# Fitting a minibinder to a phage regulatory protein

A tryptophan stands out from one helix of the target, a phage regulatory protein, with a tyrosine one turn away. A 65-residue minibinder covers both. All structures and binding outcomes here are computed predictions, and none comes from an assay.

Target sequence: MEYTNTRKQFNKFISNHLMASALQALRNKTQSVVAKTLGVHDSTILRRTEKYPEICETLVASGIVDFVMEGERKISEEEYRFLWKQIGELSQMRTKENAPIVGATEAH

Starting binder: PSSLLVILEGPADSPRAREIERMMREGKRRFERLGFPARVVALPAADPEGEPILRVIHRISLVPQ

Predicted complex (target, then binder):
Amino acid sequence: MEYTNTRKQFNKFISNHLMASALQALRNKTQSVVAKTLGVHDSTILRRTEKYPEICETLVASGIVDFVMEGERKISEEEYRFLWKQIGELSQMRTKENAPIVGATEAH
Amino acid sequence: PSSLLVILEGPADSPRAREIERMMREGKRRFERLGFPARVVALPAADPEGEPILRVIHRISLVPQ
């Protein structure tokens, strides 16, 4: 029985996800701002991103599955379900305010 | 905070996994309809016995578009 191939597929998928997240974080902050923060040239930042594939593979193999970005807050499922319901009620209120009057059967 | 992060898990190919996928898909639509960008990502996972788990990550930006 061979478990290694399935684990390799999971690790590759997660590694690609981590790499995409890291690149997106860099795009959001910009190379120039990151370079200034680190005291290096912009080209140094670009060169370092070329190492992301092998770095992310190591991070995943070490048990890392995702990054939490600056300004993000992790919430529980209970908190999410509460927000999900509140957002749904607001969406329904907008729909009911715009509900068609034509053809509506008014209850007396 | 400028964004929220939630992680939901359930056994793969289970009623809970289908509920999670449906809820996250509808949640993305609801938040975006009100101007809050949202992303949903599914990541493979397994329990301690090695059985497949659906893991979904939902990120919601609190900075409206």
């Amino acid at each position: 029985m061979e478990y290694t191939n399935t684990r390799k597929q999971f690790n590759k998928f997660i590694s690609n996800h981590l790499m995409a997240s890291a690149l997106q974080a860099l795009r959001n902050k910009t190379q120039s701002v990151v370079a200034k923060t680190l005291g290096v040239h912009d080209s140094t930042i670009l060169r370092r991103t070329e190492k992301y594939p092998e770095i992310c593979e190591t991070l995943v193999a070490s048990g890392i599955v995702d990054f939490v970005m600056e300004g993000e807050r992790k919430i529980s499922e209970e908190e999410y379900r509460f927000l999900w319901k509140q957002i749904g009620e607001l969406s329904q209120m907008r729909t009911k305010e715009n509900a068609p009057i034509v053809g509506a059967t008014e209850a007396h | 905070p400028s964004s929220l992060l939630v992680i939901l898990e359930g056994p793969a190919d289970s009623p809970r996994a289908r509920e999670i996928e449906r809820m996250m898909r509808e949640g993305k639509r609801r938040f975006e309809r009100l101007g809050f960008p949202a992303r949903v990502v599914a990541l493979p996972a397994a329990d301690p016995e090695g059985e497949p788990i659906l893991r979904v990550i939902h990120r919601i930006s609190l900075v409206p578009q």

The binder's first strand pairs with the target's backbone at G71, R73 and I75, while its helix lies across the target's Y80 and W84. Each trial changes one binder residue and is compared with the baseline, the best design so far.

## V6->A

What is the predicted effect of V6->A on binding?

None. Alanine keeps valine's contacts with the target's I75 and Y80, while small gains and losses appear elsewhere. The baseline keeps valine.

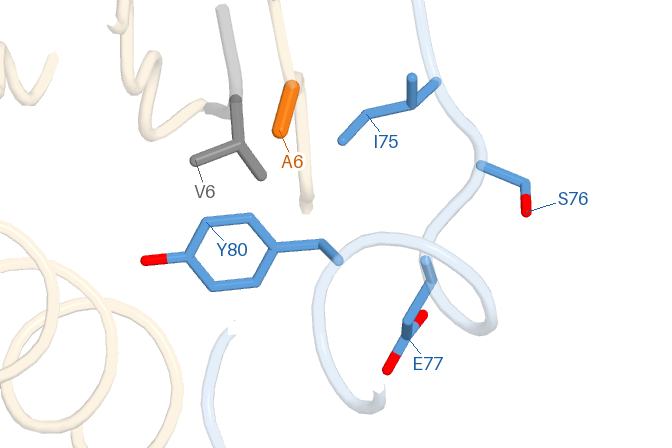
V6->A beside target I75 and Y80, with the old side chain gray, the new one orange and target residues blue. Dashes in these pictures mark polar contacts in a single prediction; the discussion ignores those that don't recur across predictions.

## R59->K

Should an R59->K variant bind better or worse than the baseline?

Neither; the prediction is about the same. The pose shifts and a hydrogen bond to the target's F67 backbone goes, but lysine preserves the salt bridges to D66 and E72. Positive charge may be what counts. Arginine stays.

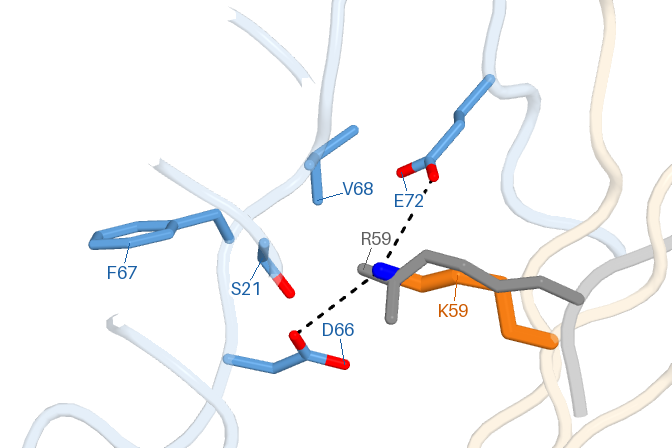
R59->K near target D66, F67 and E72.

## R55->D

If R55->D is introduced, is binding predicted to drop?

Yes, sharply, and the variant cannot be placed reliably on the target. Arginine only grazes the target's V65, so lost contact explains little. Aspartate may be repelled by the neighbouring D66 or unsettle the binder's third strand.

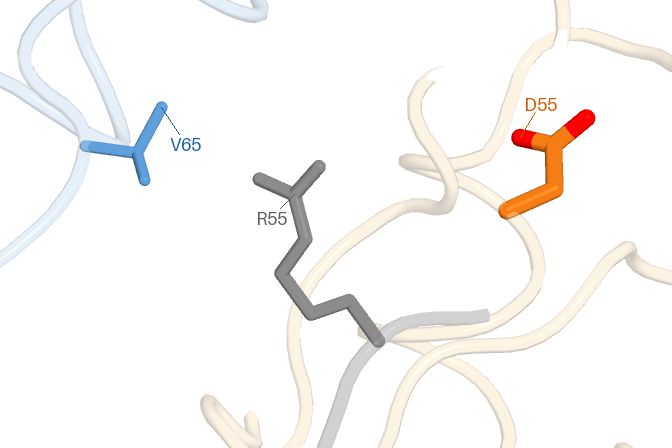
R55->D laid onto the baseline's pose, near target V65.

## A46->L

Is predicted binding preserved, improved or reduced after A46->L?

Improved. Alanine makes no lasting contact, whereas leucine reaches from the second strand to the target's R7 and F10. It probably buries greasy surface against the aromatic ring and arginine's hydrocarbon stem. This variant becomes the baseline.

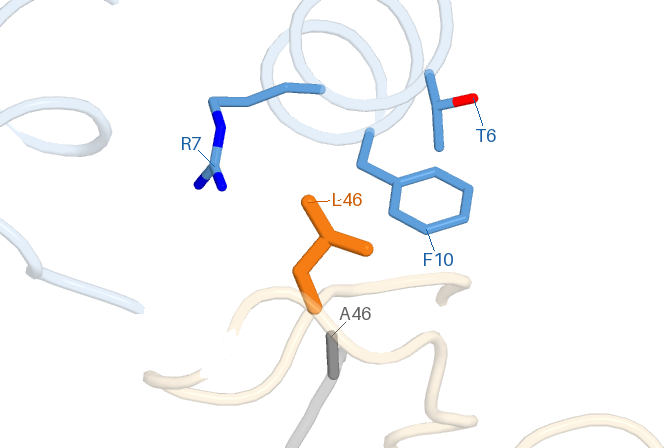
A46->L beside target R7 and F10.

## P64->R

What verdict does P64->R earn?

Neutral; predicted binding is flat. Neither residue engages the target from this loop at the binder's tail, and the change is left behind.

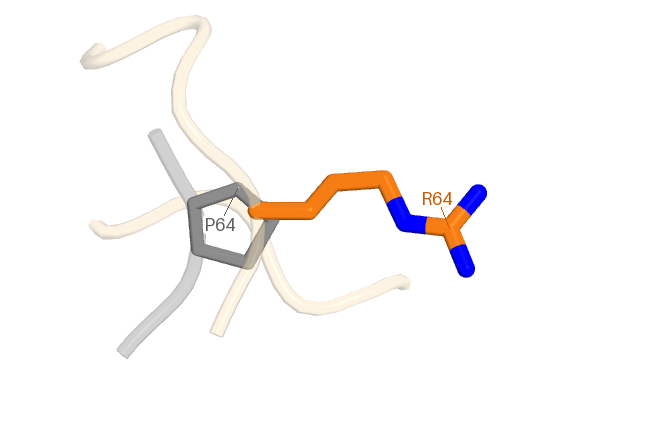
P64->R, with no target residue close enough to draw.

## L54->D

Does L54->D weaken predicted binding?

Yes, greatly, leaving no dependable bound arrangement. Leucine has no steady contact with the target, so the interface offers no explanation. It may support the binder's own fold, a job that suits charged aspartate poorly.

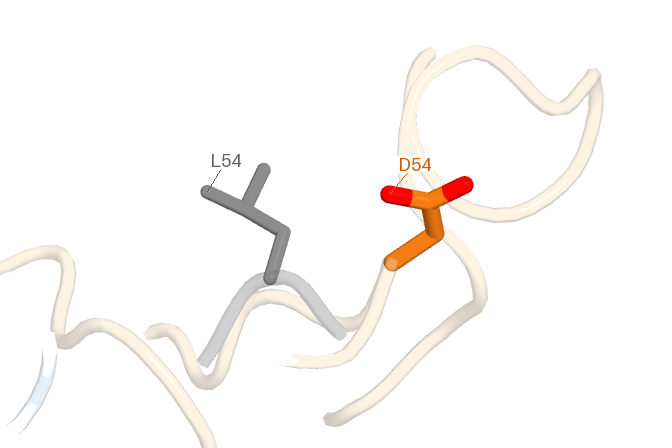
L54->D laid onto the baseline's pose, with no target residue close enough to draw.

## V6->A

With binder L46 in place, what word describes the predicted effect of V6->A?

Improvement, and a large one. Alanine again touches the target's I75 and Y80, as valine does. Elsewhere, binder S3, I7 and V41 gain contacts with target E72, K74 and H17, respectively. A smaller side chain may let the binder settle closer, though the earlier neutral result suggests this depends on L46. The baseline now carries both changes.

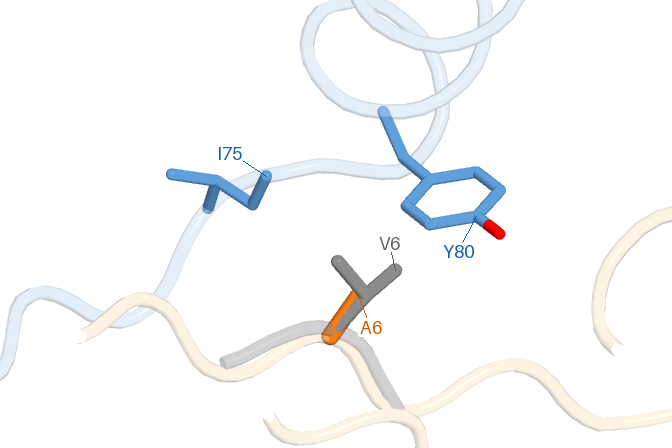
V6->A beside target I75 and Y80.

## L43->N

Would L43->N be expected to bind better or worse?

Much worse. Leucine, on the second strand, rests against the target's H17, which asparagine hardly reaches. A polar amide is probably a poor cover for this ring and the hydrophobic surface around it.

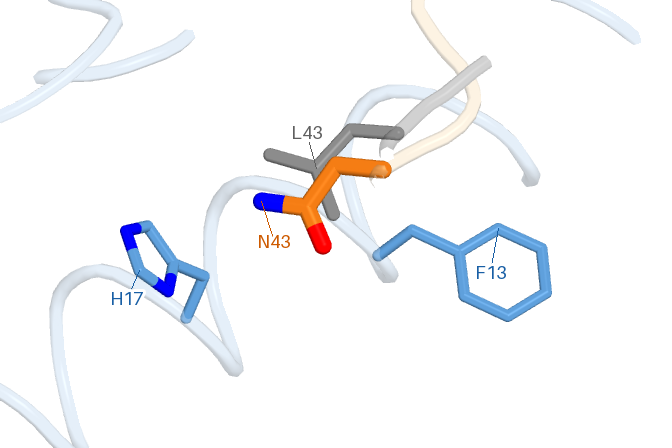
L43->N near target F13 and H17.

## G27->A

Suppose G27->A is made. Does predicted binding fall?

No, it stays level. Both residues only brush the target's Y80 and W84 from the binder's helix, and contacts elsewhere are traded without net benefit. Glycine stays.

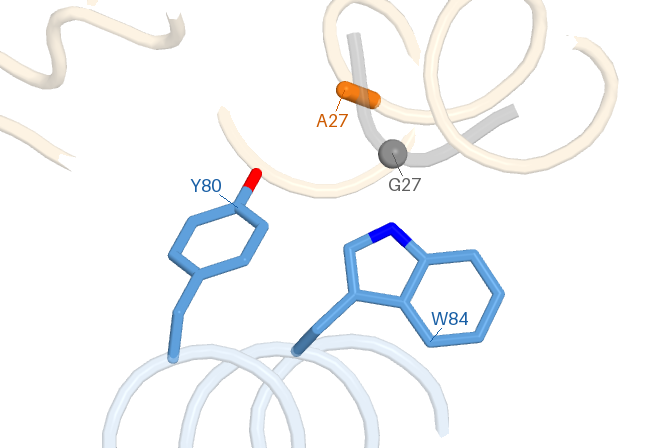
G27->A near target Y80 and W84.

## A45->V

Does A45->V preserve, improve or reduce predicted binding?

It reduces it greatly. Alanine skims the target's F10 and I14, and valine makes fuller contact with I14. That contact does not explain the loss, though a branched side chain may crowd the second strand.

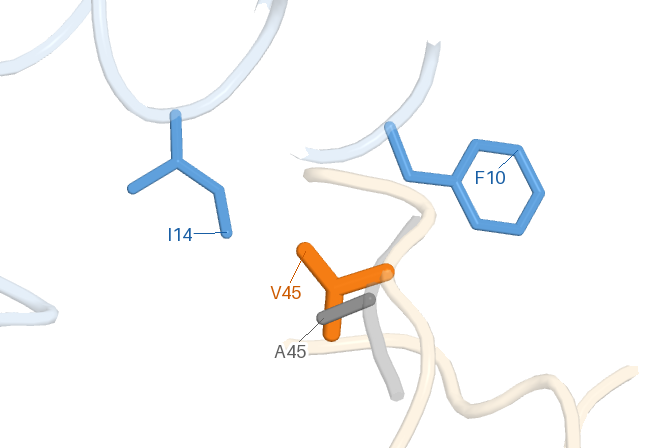
A45->V beside target F10 and I14.

## E26->D

What is the verdict on E26->D?

Neutral, with no real change in predicted binding. Glutamate lies against the target's W84, while the shorter aspartate hydrogen-bonds to it. One interaction seems as good as the other, and glutamate stays.

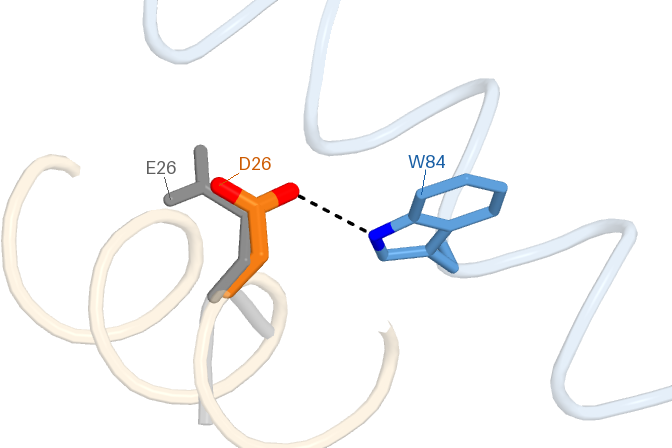
E26->D beside target W84.

## E19->R

Does E19->R weaken binding?

No, it looks unaffected in the prediction. Glutamate's salt bridge to the target's R81 disappears and arginine finds no partner, suggesting that this bridge contributes little. The baseline is unchanged.

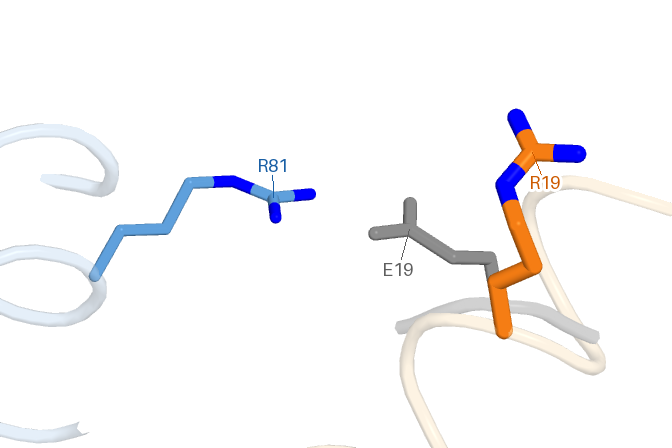
E19->R near target R81.

## L34->H

What verdict sums up the predicted effect of L34->H?

Decline. Histidine keeps leucine's contacts with the target's I87, L90 and S91 and adds a hydrogen bond to S91, but binder R33 loses its own bond to that serine. This mostly greasy patch probably prefers leucine to a polar ring.

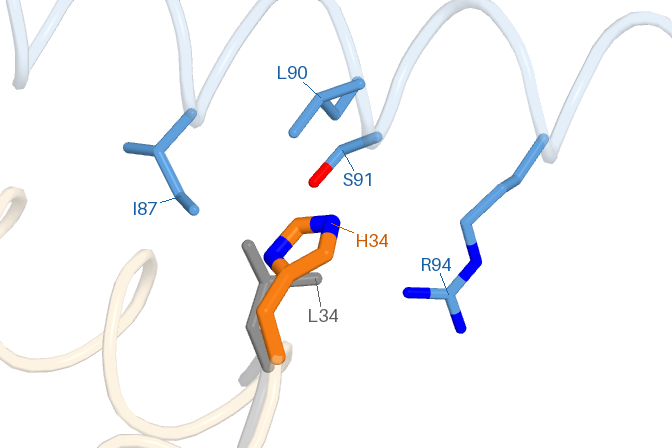
L34->H beside target I87, L90 and S91.

## R30->Y

Is an R30->Y variant likely to bind better or worse?

Worse, by prediction. Both side chains lie along the target's W84, I87 and G88, but only arginine hydrogen-bonds to the W84 backbone. Losing that anchor is the likely cost.

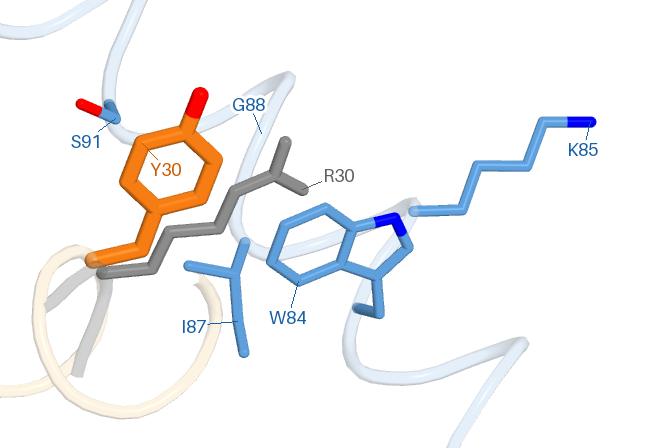
R30->Y beside target W84, I87 and G88.

## G50->E

With G50->E, is binding predicted to drop?

Yes, steeply. Glycine scarcely meets the target's R7, and glutamate forms a salt bridge with it. However, binder S3, I7 and R55 lose contacts with target E72, K74 and V65, respectively. The third strand may need glycine's backbone freedom here.

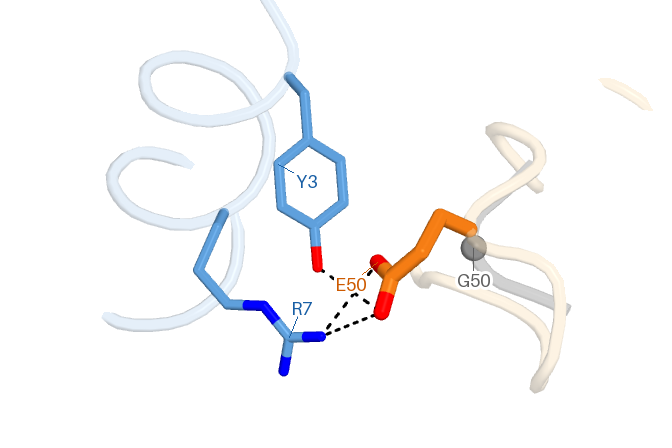
G50->E near target Y3 and R7.

## I7->W

Is predicted binding kept, raised or lowered by I7->W?

Lowered. Tryptophan retains isoleucine's contact with the target's K74 and spreads onto V65 and D66. Meanwhile, binder R55 loses V65 and binder S3 loses its hold on target E72, so the bulky ring may displace useful interactions.

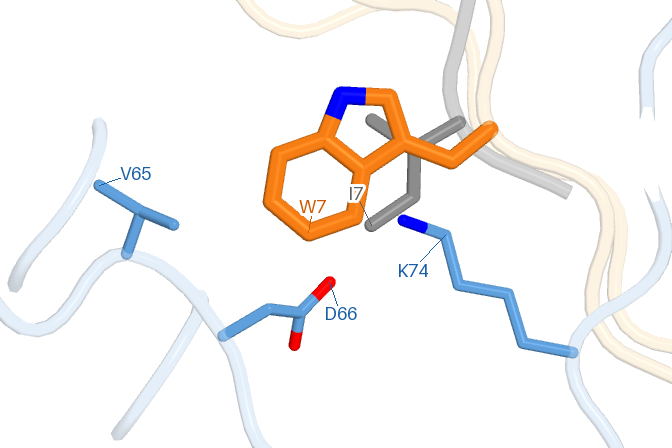
I7->W beside target V65, D66 and K74.

## I57->H

What verdict does I57->H receive?

Favourable; predicted binding goes up. Isoleucine touches the target's H17, whereas histidine lies against D66 and hydrogen-bonds to it, plausibly a better match beside an acidic residue. Binder L5 also gains contact with target D66, and binder L43 with target F13. The change is carried forward.

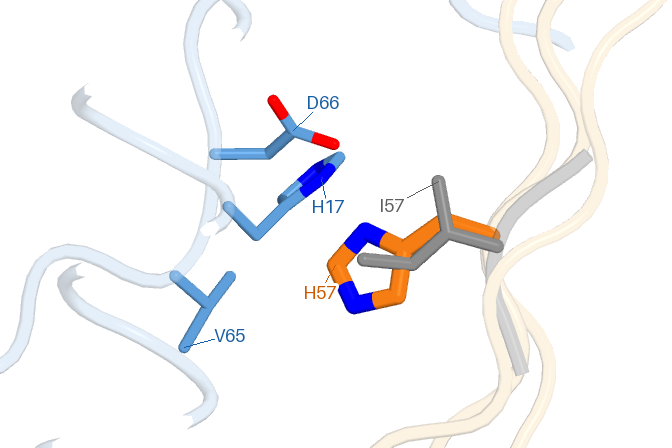
I57->H near target H17, V65 and D66.

## The resulting design

The best design combines V6->A + A46->L + I57->H. It is predicted to bind far better than the start, with a confidently modelled interface.

Final binder: PSSLLAILEGPADSPRAREIERMMREGKRRFERLGFPARVVALPALDPEGEPILRVHHRISLVPQ

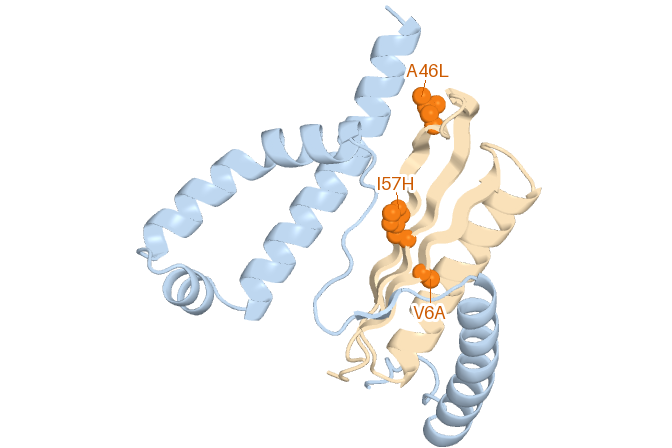
The whole final complex, with the target pale blue, the binder pale orange and the side chains changed from the start as orange spheres.

## What does this target want from a binder?

The modelled interface rests on backbone pairing with the target's G71, R73 and I75, and on binder M23, M24 and H58 around target Y80, although no trial changes those binder residues.

The predictions favor leucine at binder positions 34, 43 and 46, covering the target's I87 and L90, its H17, and its R7 and F10, respectively. With L46 present, they favor small alanine at position 6. Polar side chains suit particular partners: R30 for the target's W84 backbone, H57 for its D66, and arginine or lysine at 59 for its D66 and E72. Binder positions 19, 26, 27 and 64 tolerate the changes tried.

The predictions argue against aspartate at binder positions 54 and 55, polar replacements at 34 and 43, tyrosine at 30, and larger side chains at 7, 45 and 50, even when these add a contact.